The target is an S-protein homolog from Lamiales: MHAMKTHNSKILGSILILIYLTNTHARVHVQIMNQLEFGRRMSVHCRSREDDLQYQILETGSAVEWNFKVNFFRTTLFYCDVQWENSNWYHFDAYDARRDYRRCKSLCRWMISKEGSLYGYDEDLGFWKMFPLRPSTTTT

The starting design is a 64-residue minibinder: MKTVRIVDADGFFSARELRESFESFLRLFLKAQREGNEERSEKLLREFLAQFELFLRSQRRRQQ

A model of the two together, with the target as the first chain:
């Protein structure tokens, strides 16, 4: 009785802490801004394993925004493809829980600059950083 | 199912944020210069100038 009661209390305490941690994780918001010059529109298509956010068309100065809850195992990934007039389709990971949990805690801001370069705001640095923007993989 | 929204992003470009970004830029730039890393120095400068241009465009739009 005593040993089982003590073990149950420690196990229950650990379980409650884990449940609490997973249930109290704040939601993350992601934004992708179109800052292209010449008023060019940008098509954006973001997906995760569970969600397809559909194609969105962004005017310059507008952003697409969505939010989600990051699970305790930090497996959440959103990837996006973007395209504007006379460009190829380009690909980047808009949220990768392993990469981004320090870089952006509650608001992950991205922009496509006037020249078509990808910038992401880094909260640890307090600064916009350039990220790779690769042509979307075309499989044969 | 998650829903997306289209929002106006101009509200994120303030003089305060620009000043903070300049301070971070300067710190990182000077570090890259001390390390002799010209490629990183050039990238940092490009990154800051892109943010500075966005700030200027947002100010012009507000002035009408």
């Amino acid at each position: 009785m005593h040993a089982m009661k003590t073990h149950n209390s420690k196990i229950l305490g650990s379980i409650l802490i884990l449940i609490y941690l997973t249930n109290t994780h704040a939601r993350v918001h992601v934004q992708i801004m179109n800052q292209l010059e010449f008023g060019r529109r940008m098509s954006v298509h973001c997906r995760s394993r569970e969600d397809d956010l559909q194609y969105q068309i962004l005017e310059t100065g507008s952003a697409v925004e969505w939010n989600f809850k990051v699970n305790f195992f930090r497996t959440t990934l959103f990837y996006c493809d973007v395209q504007w007039e006379n460009s190829n389709w380009y690909h980047f990971d808009a949220y990768d829980a392993r990469r981004d949990y320090r870089r952006c805690k509650s608001l992950c801001r991205w922009m496509i600059s006037k020249e078509g370069s990808l910038y992401g705001y880094d909260e640890d640095l307090g600064f916009w950083k350039m990220f790779p923007l690769r042509p979307s993989t075309t499989t044969t | 199912m998650k829903t997306v929204r289209i929002v106006d992003a101009d509200g994120f470009f303030s003089a305060r944020e620009l000043r903070e970004s300049f301070e971070s830029f300067l710190r990182l730039f000077l570090k890259a210069q001390r390390e002799g890393n010209e490629e990183r120095s050039e990238k940092l400068l490009r990154e800051f100038l892109a943010q500075f241009e966005l700030f200027l465009r947002s100010q012009r739009r507000r002035q009408q």

The site lies mostly on the target's strands. The binder's opening loop and strand run along target residues 61 to 68, while its two helices cover a surface around target Met111, Tyr119, Phe127 and Trp128.

All structures and binding effects here come from computer modelling, not measurement. Each design makes swaps in the template, the best binder so far, and they carry forward only if that design becomes the new template.

Q: Binder Lys2, in the opening loop, forms a salt bridge with target Asp51 and rests against Leu53 and Phe68. Would Lys2→Tyr be expected to raise or lower binding?

A: Neither; predicted binding is about the same, and the template stays. Tyrosine only grazes target Asp51, which suggests that the salt bridge contributes little.

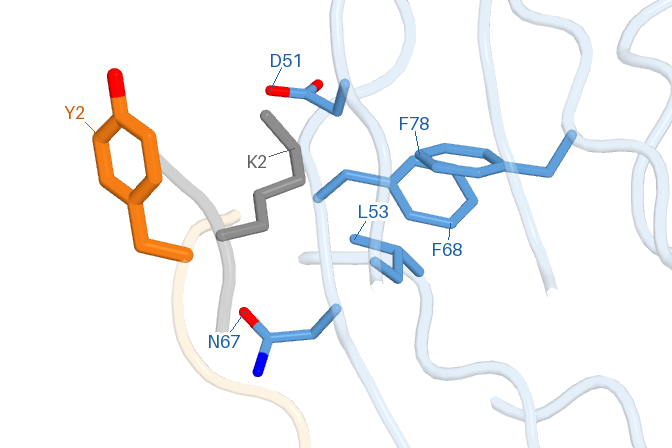
Lys2→Tyr near target Asp51, Leu53 and Phe68, with the old side chain gray, the new one orange and target residues blue. In every panel, a dashed line is a polar contact in that particular model; the text goes by what most predictions agree on, which may be fewer bonds.

Q: Binder Val4, in the loop, contacts target Leu53, Gln56 and Val64. Binder Glu47, in helix 2, meets target Tyr119, Phe127 and Lys129 and hydrogen-bonds to Met130's backbone. What consequence do Val4→Ala and Glu47→Gln have?

A: Predicted binding becomes weaker, and the binder cannot be placed reliably. Lost hydrophobic bulk or lost negative charge could be responsible.

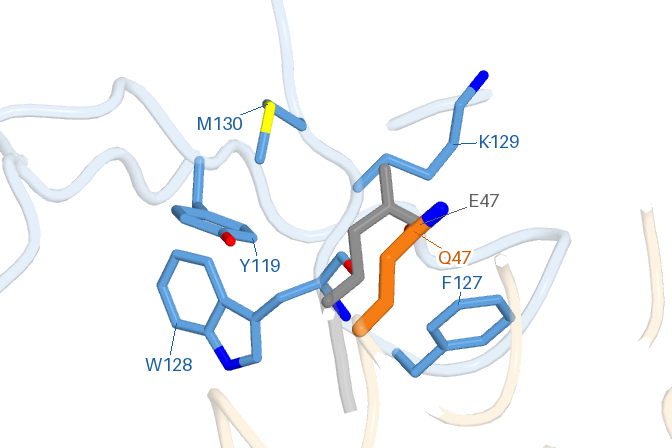
Glu47→Gln beside target Tyr119, Phe127, Lys129 and Met130.

Q: Binder Val7, in the strand, pairs backbones with target Ala63, and binder Phe25, in helix 1, leans on target Phe127. In which direction do Val7→Ile and Phe25→Leu move binding?

A: Downward: modelled binding deteriorates, with no dependable arrangement of the complex. This design alone cannot separate the two swaps.

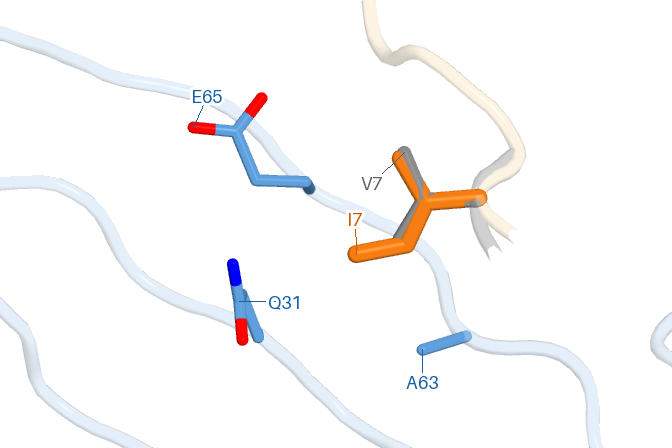
Val7→Ile beside target Gln31, Ala63 and Glu65.

Q: How does Phe25→Leu alone, replacing the ring that meets target Phe127, alter the interaction?

A: The predicted interaction is diminished, and the binder's placement is again uncertain. Leucine is hydrophobic too, so the aromatic ring's size and flat face probably matter. This swap could account for the previous loss.

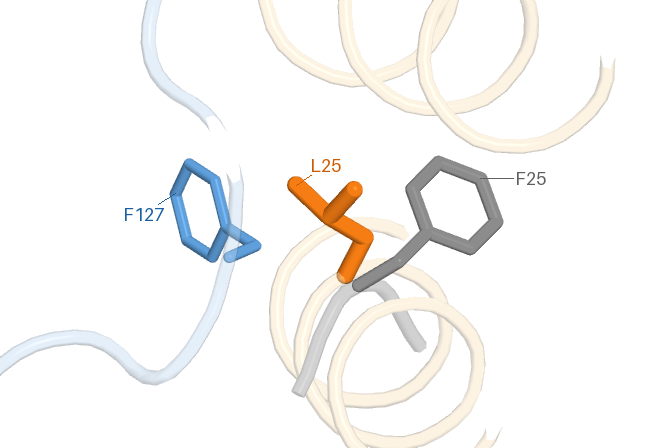
Phe25→Leu opposite target Phe127.

Q: In the binder's loops, Met1 brushes target Asp51 and Phe12 lies against target Gln31. What happens if we go with Met1→Asp and Phe12→Val?

A: Nothing really; computed binding is roughly unchanged, so neither is kept. Binder Asp1 finds no lasting partner, Val12 just reaches target Arg109, and binder Lys2 loses its salt bridge, which again looks dispensable.

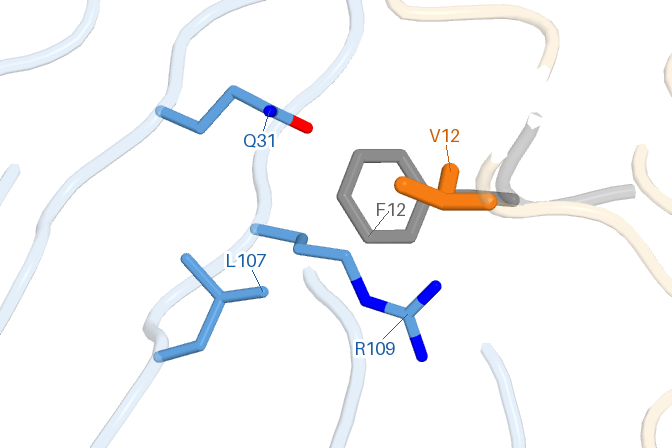
Phe12→Val near target Gln31, Leu107 and Arg109.

Q: Binder Ser21, in helix 1, hydrogen-bonds to target Gly126's backbone, while binder Arg46, in helix 2, skims target Tyr119 and Met130. Would Ser21→Arg with Arg46→Thr be expected to raise or lower binding?

A: Lower it, most likely; the prediction yields no trustworthy complex. Arginine may be too bulky where serine approaches the backbone, though the other swap could contribute.

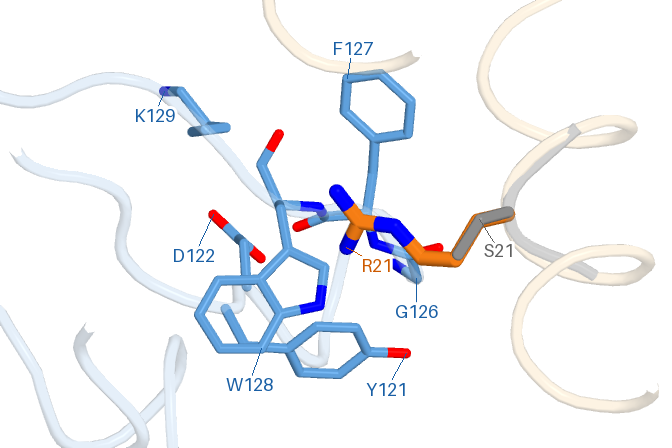
Ser21→Arg, laid onto the template's pose, near target Tyr121, Gly126 and Phe127.

Q: Binder Asp8, in the strand, and Glu20, in helix 1, make only glancing contact with target Gly61 and Gly126, respectively. What consequence do Asp8→Glu and Glu20→Arg have?

A: Predicted binding becomes much stronger, and this design is the new template. Arg20 hydrogen-bonds to target Glu123's backbone, while Glu8 stays peripheral. Binder Ala9 gains a backbone hydrogen bond to target Gln35, and binder Phe12 shifts from target Gln31 to Gln35 and Met111. A positive charge plausibly suits the acidic target loop holding Glu123 and Asp124, but neither swap is isolated.

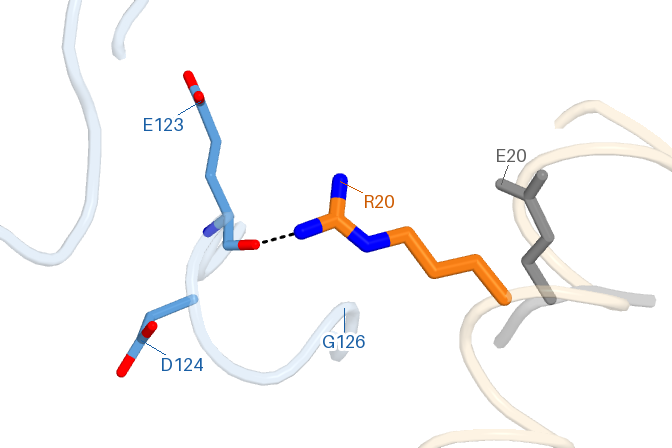
Glu20→Arg beside target Glu123, Asp124 and Gly126.

Q: Binder Val4 now touches target Leu53, Gln56 and Trp66, and binder Leu54, in helix 2, sits against target Met111, Tyr119 and Trp128. In which direction do Val4→Met and Leu54→Ile move binding?

A: Downward, by the prediction. Ile54 keeps the same partners, and Met4 reaches further, to target Val44 and Cys46. However, binder Lys2 loses target Asp51, and binder Ile6 loses target Val64. The longer side chain may gain contacts at its neighbours' expense, or isoleucine may fit less well.

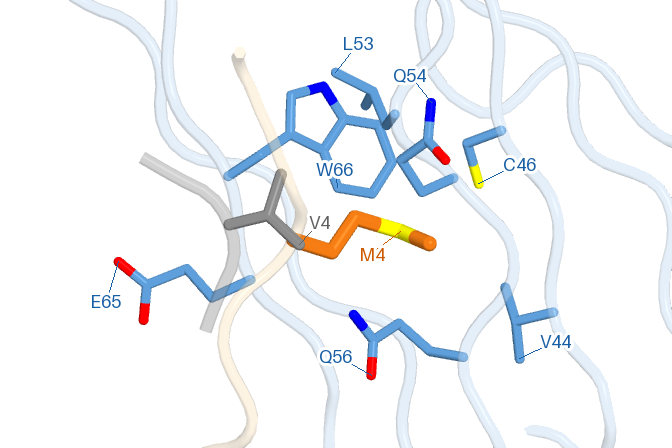
Val4→Met among target Val44, Cys46, Leu53, Gln56 and Trp66.

Q: Binder Ala9, in the strand, touches target Met33 and makes backbone hydrogen bonds to Gln35 and Gly61. Binder Arg20 bonds to target Glu123. How do Ala9→Leu and Arg20→Tyr alter the interaction?

A: The modelled interaction is greatly diminished, leaving no reliable placement. Leucine may crowd the paired strands, and tyrosine removes a charge beside the acidic loop; either could be the cause.

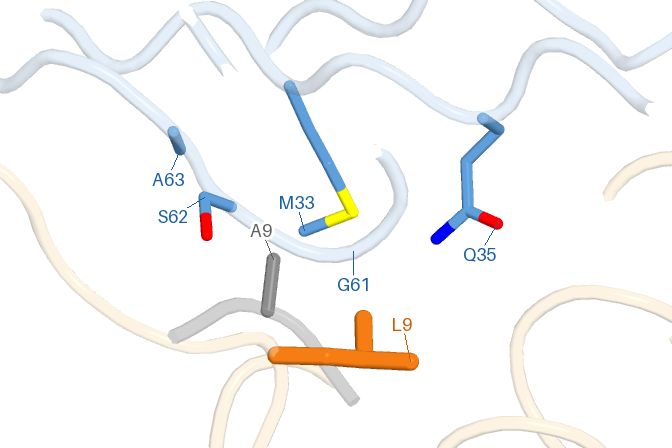
Ala9→Leu near target Met33, Gln35 and Gly61.

Q: Binder Thr3, in the loop, lightly touches target Glu65 and Trp66, and binder Glu17, in helix 1, forms a salt bridge with target Arg109. What happens with Thr3→Lys and Glu17→Ile?

A: Predicted binding gets far weaker, and no convincing complex emerges. Isoleucine cannot form the salt bridge, a plausible cause, although Lys3 may share the blame.

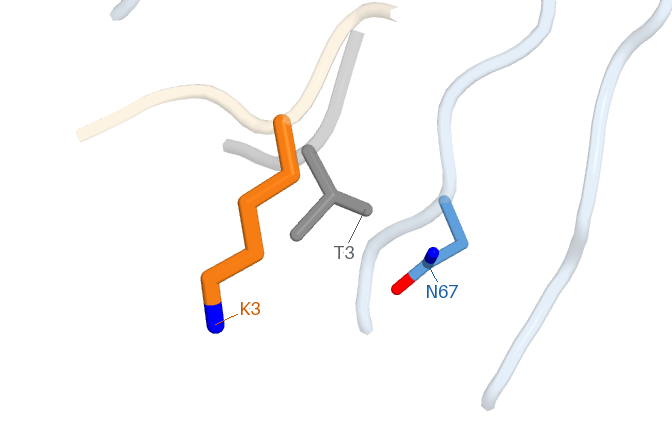
Thr3→Lys beside target Asn67.

Q: Binder Ile6, in the strand, nestles against target Leu58 and Val64. Would Ile6→Leu be expected to raise or lower binding?

A: It is expected to lower it sharply. Leucine only skims those residues, and binder Ala9 and Phe12 lose their hold on target Gln35, although binder Glu47 gains contacts. Isoleucine branches next to the backbone, a shape that favors strands and probably fits this surface better.

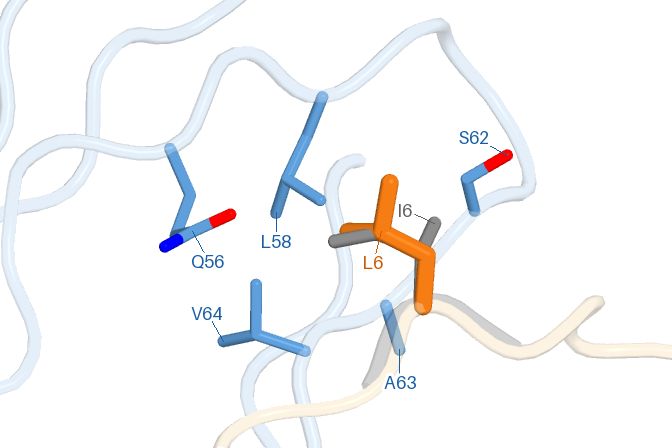
Ile6→Leu against target Leu58, Ala63 and Val64.

Q: Binder Arg20 bonds to target Glu123's backbone. Binder Arg57, in helix 2, forms a salt bridge with target Glu115 but lies against the similarly charged Lys114. What consequence do Arg20→Tyr and Arg57→Gln have?

A: Computed binding becomes weaker. Tyr20 has no stable partner, while Gln57 touches target Lys114 and hydrogen-bonds to its backbone. Both designs containing Tyr20 fare worse, which points to the loss of Arg20 without proving it.

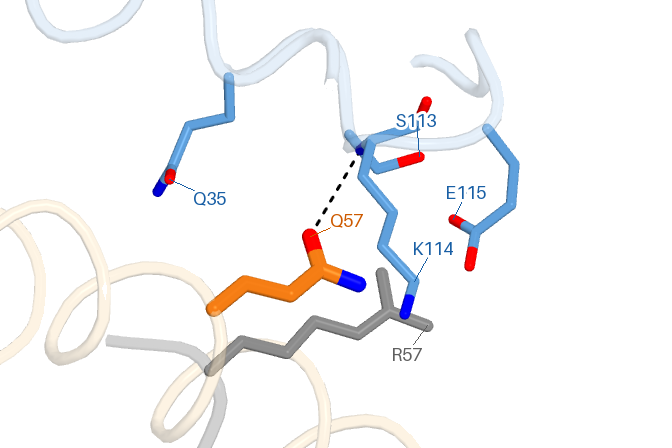
Arg57→Gln near target Gln35, Lys114 and Glu115.

Q: Binder Gln51, in helix 2, contacts target Phe127 and Trp128 and hydrogen-bonds to the latter's backbone. How does Gln51→Asn alter the interaction?

A: It leaves the predicted interaction essentially unaltered, and the template stays. Asparagine keeps the same contacts and hydrogen bond, so either amide length apparently serves.

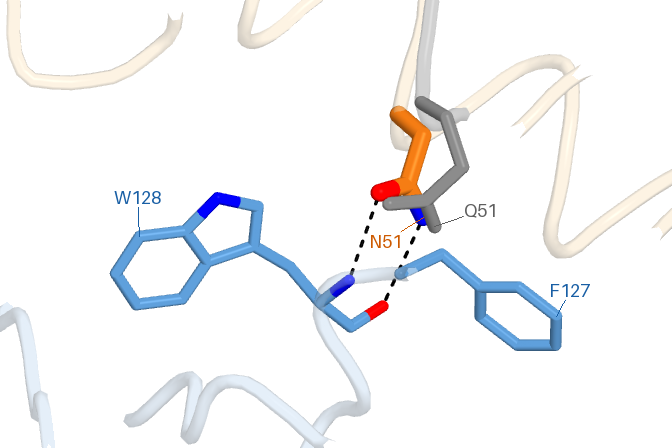
Gln51→Asn beside target Phe127 and Trp128.

Q: Binder Glu17 pairs with target Arg109. What happens if we go with Glu17→Asp?

A: Predicted binding gets much weaker, and the binder has no well-defined position. Aspartate keeps the charge but is one carbon shorter, so the salt bridge probably depends on reach.

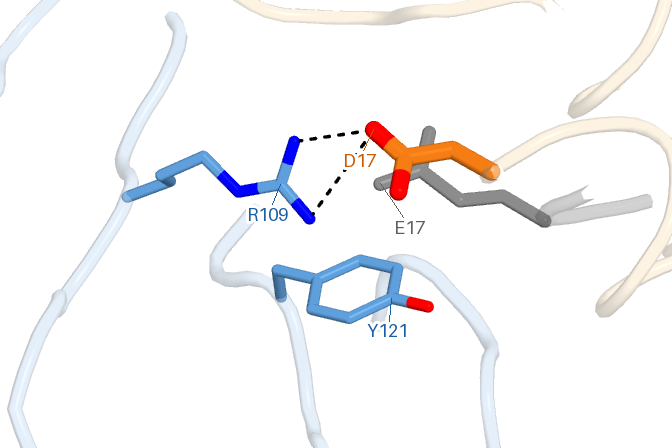
Glu17→Asp near target Arg109 and Tyr121.

Q: Binder Glu8 only brushes target Gly61 and Ser62. In which direction does Glu8→Phe move binding?

A: Steeply downward: modelled binding deteriorates, and the complex cannot be predicted with confidence. Glutamate's faint contacts do not explain so large a loss.

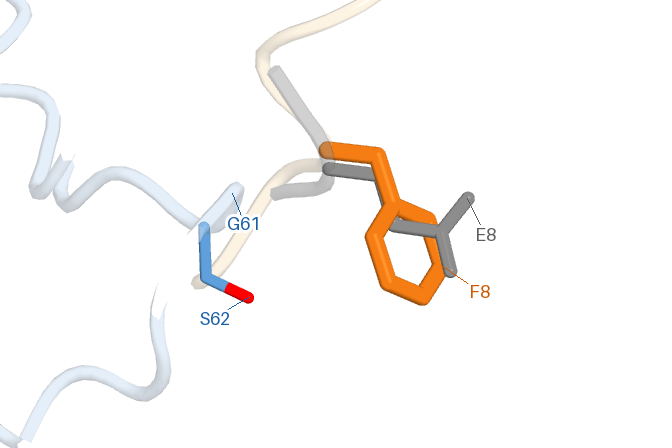
Glu8→Phe beside target Gly61 and Ser62.

Q: Binder Lys2 touches target Phe68 and forms a salt bridge with Asp51, while binder Ala9 meets target Met33, Gln35 and Gly61. Would Lys2→Ile with Ala9→Val be expected to raise or lower binding?

A: Raise it, according to the prediction, and this becomes the template. Ile2 lies against target Asp51, Leu53, Trp66 and Phe78. Val9 keeps target Met33 and the Gly61 backbone bond but loses the bond to Gln35. Isoleucine may suit the largely hydrophobic patch and valine the strand, but the credit cannot be divided.

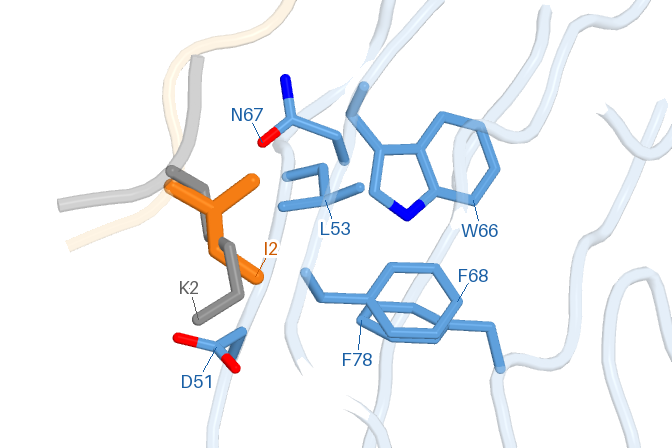
Lys2→Ile among target Asp51, Leu53, Trp66 and Phe78.

Q: Binder Arg57 still pairs with target Glu115 while lying close to Lys114. What consequence does Arg57→Glu have?

A: Predicted binding becomes stronger, and the swap is kept. Glu57 forms a salt bridge with target Lys114. Turning repulsion into attraction probably outweighs giving up target Glu115.

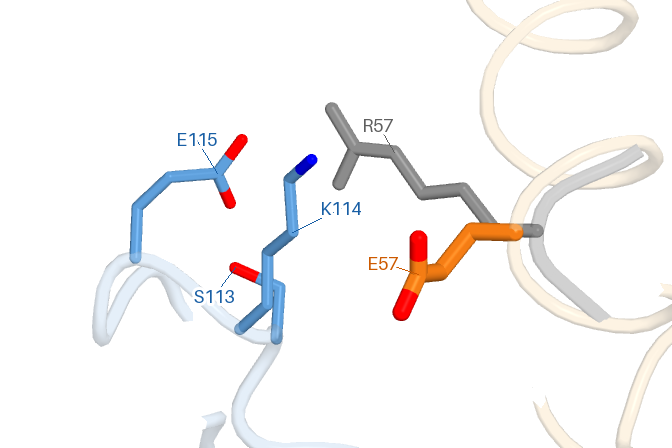
Arg57→Glu beside target Ser113, Lys114 and Glu115.

The best design carries Lys2→Ile, Asp8→Glu, Ala9→Val, Glu20→Arg and Arg57→Glu. It is predicted to bind far better than the start, with a confidently modelled interface.

Its sequence is: MITVRIVEVDGFFSARELRRSFESFLRLFLKAQREGNEERSEKLLREFLAQFELFLESQRRRQQ

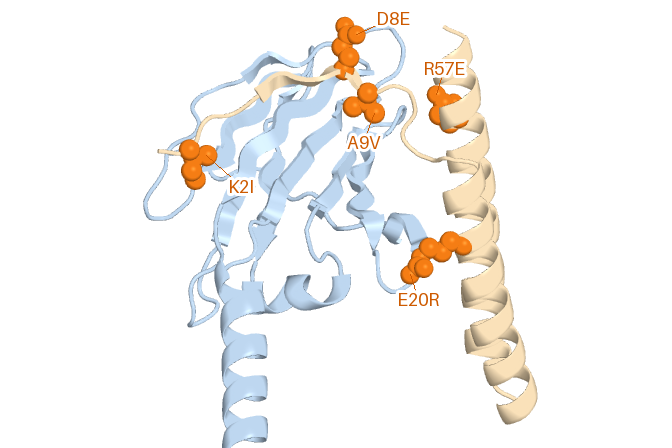
The final complex, with the target pale blue, the binder pale orange and side chains that differ from the start as orange spheres.

The predictions favor a binder strand whose positions 5, 7 and 9 pair backbones with target Glu65, Ala63 and Gly61. Branched hydrophobic side chains suit this stretch and the loop before it: binder Ile2 at target Trp66 and Phe78, Val4 at target Leu53, Ile6 at target Leu58 and Val64, and Val9 at target Met33. On the helices, they favor aromatic Phe25 against target Phe127 and accept either amide at position 51. The best design also retains small, polar Ser21 and hydrophobic Leu54.

The favored charges complement the target: binder Glu17 reaching target Arg109, Arg20 beside the target's acidic loop, and Glu57 facing target Lys114. In the binder, the predictions argue against shortening Glu17, putting leucine at 6 or 25, or putting phenylalanine at 8. Tyrosine at 20 and bulky residues at 4, 9 or 21 also look unfavorable, though that evidence comes only from paired swaps.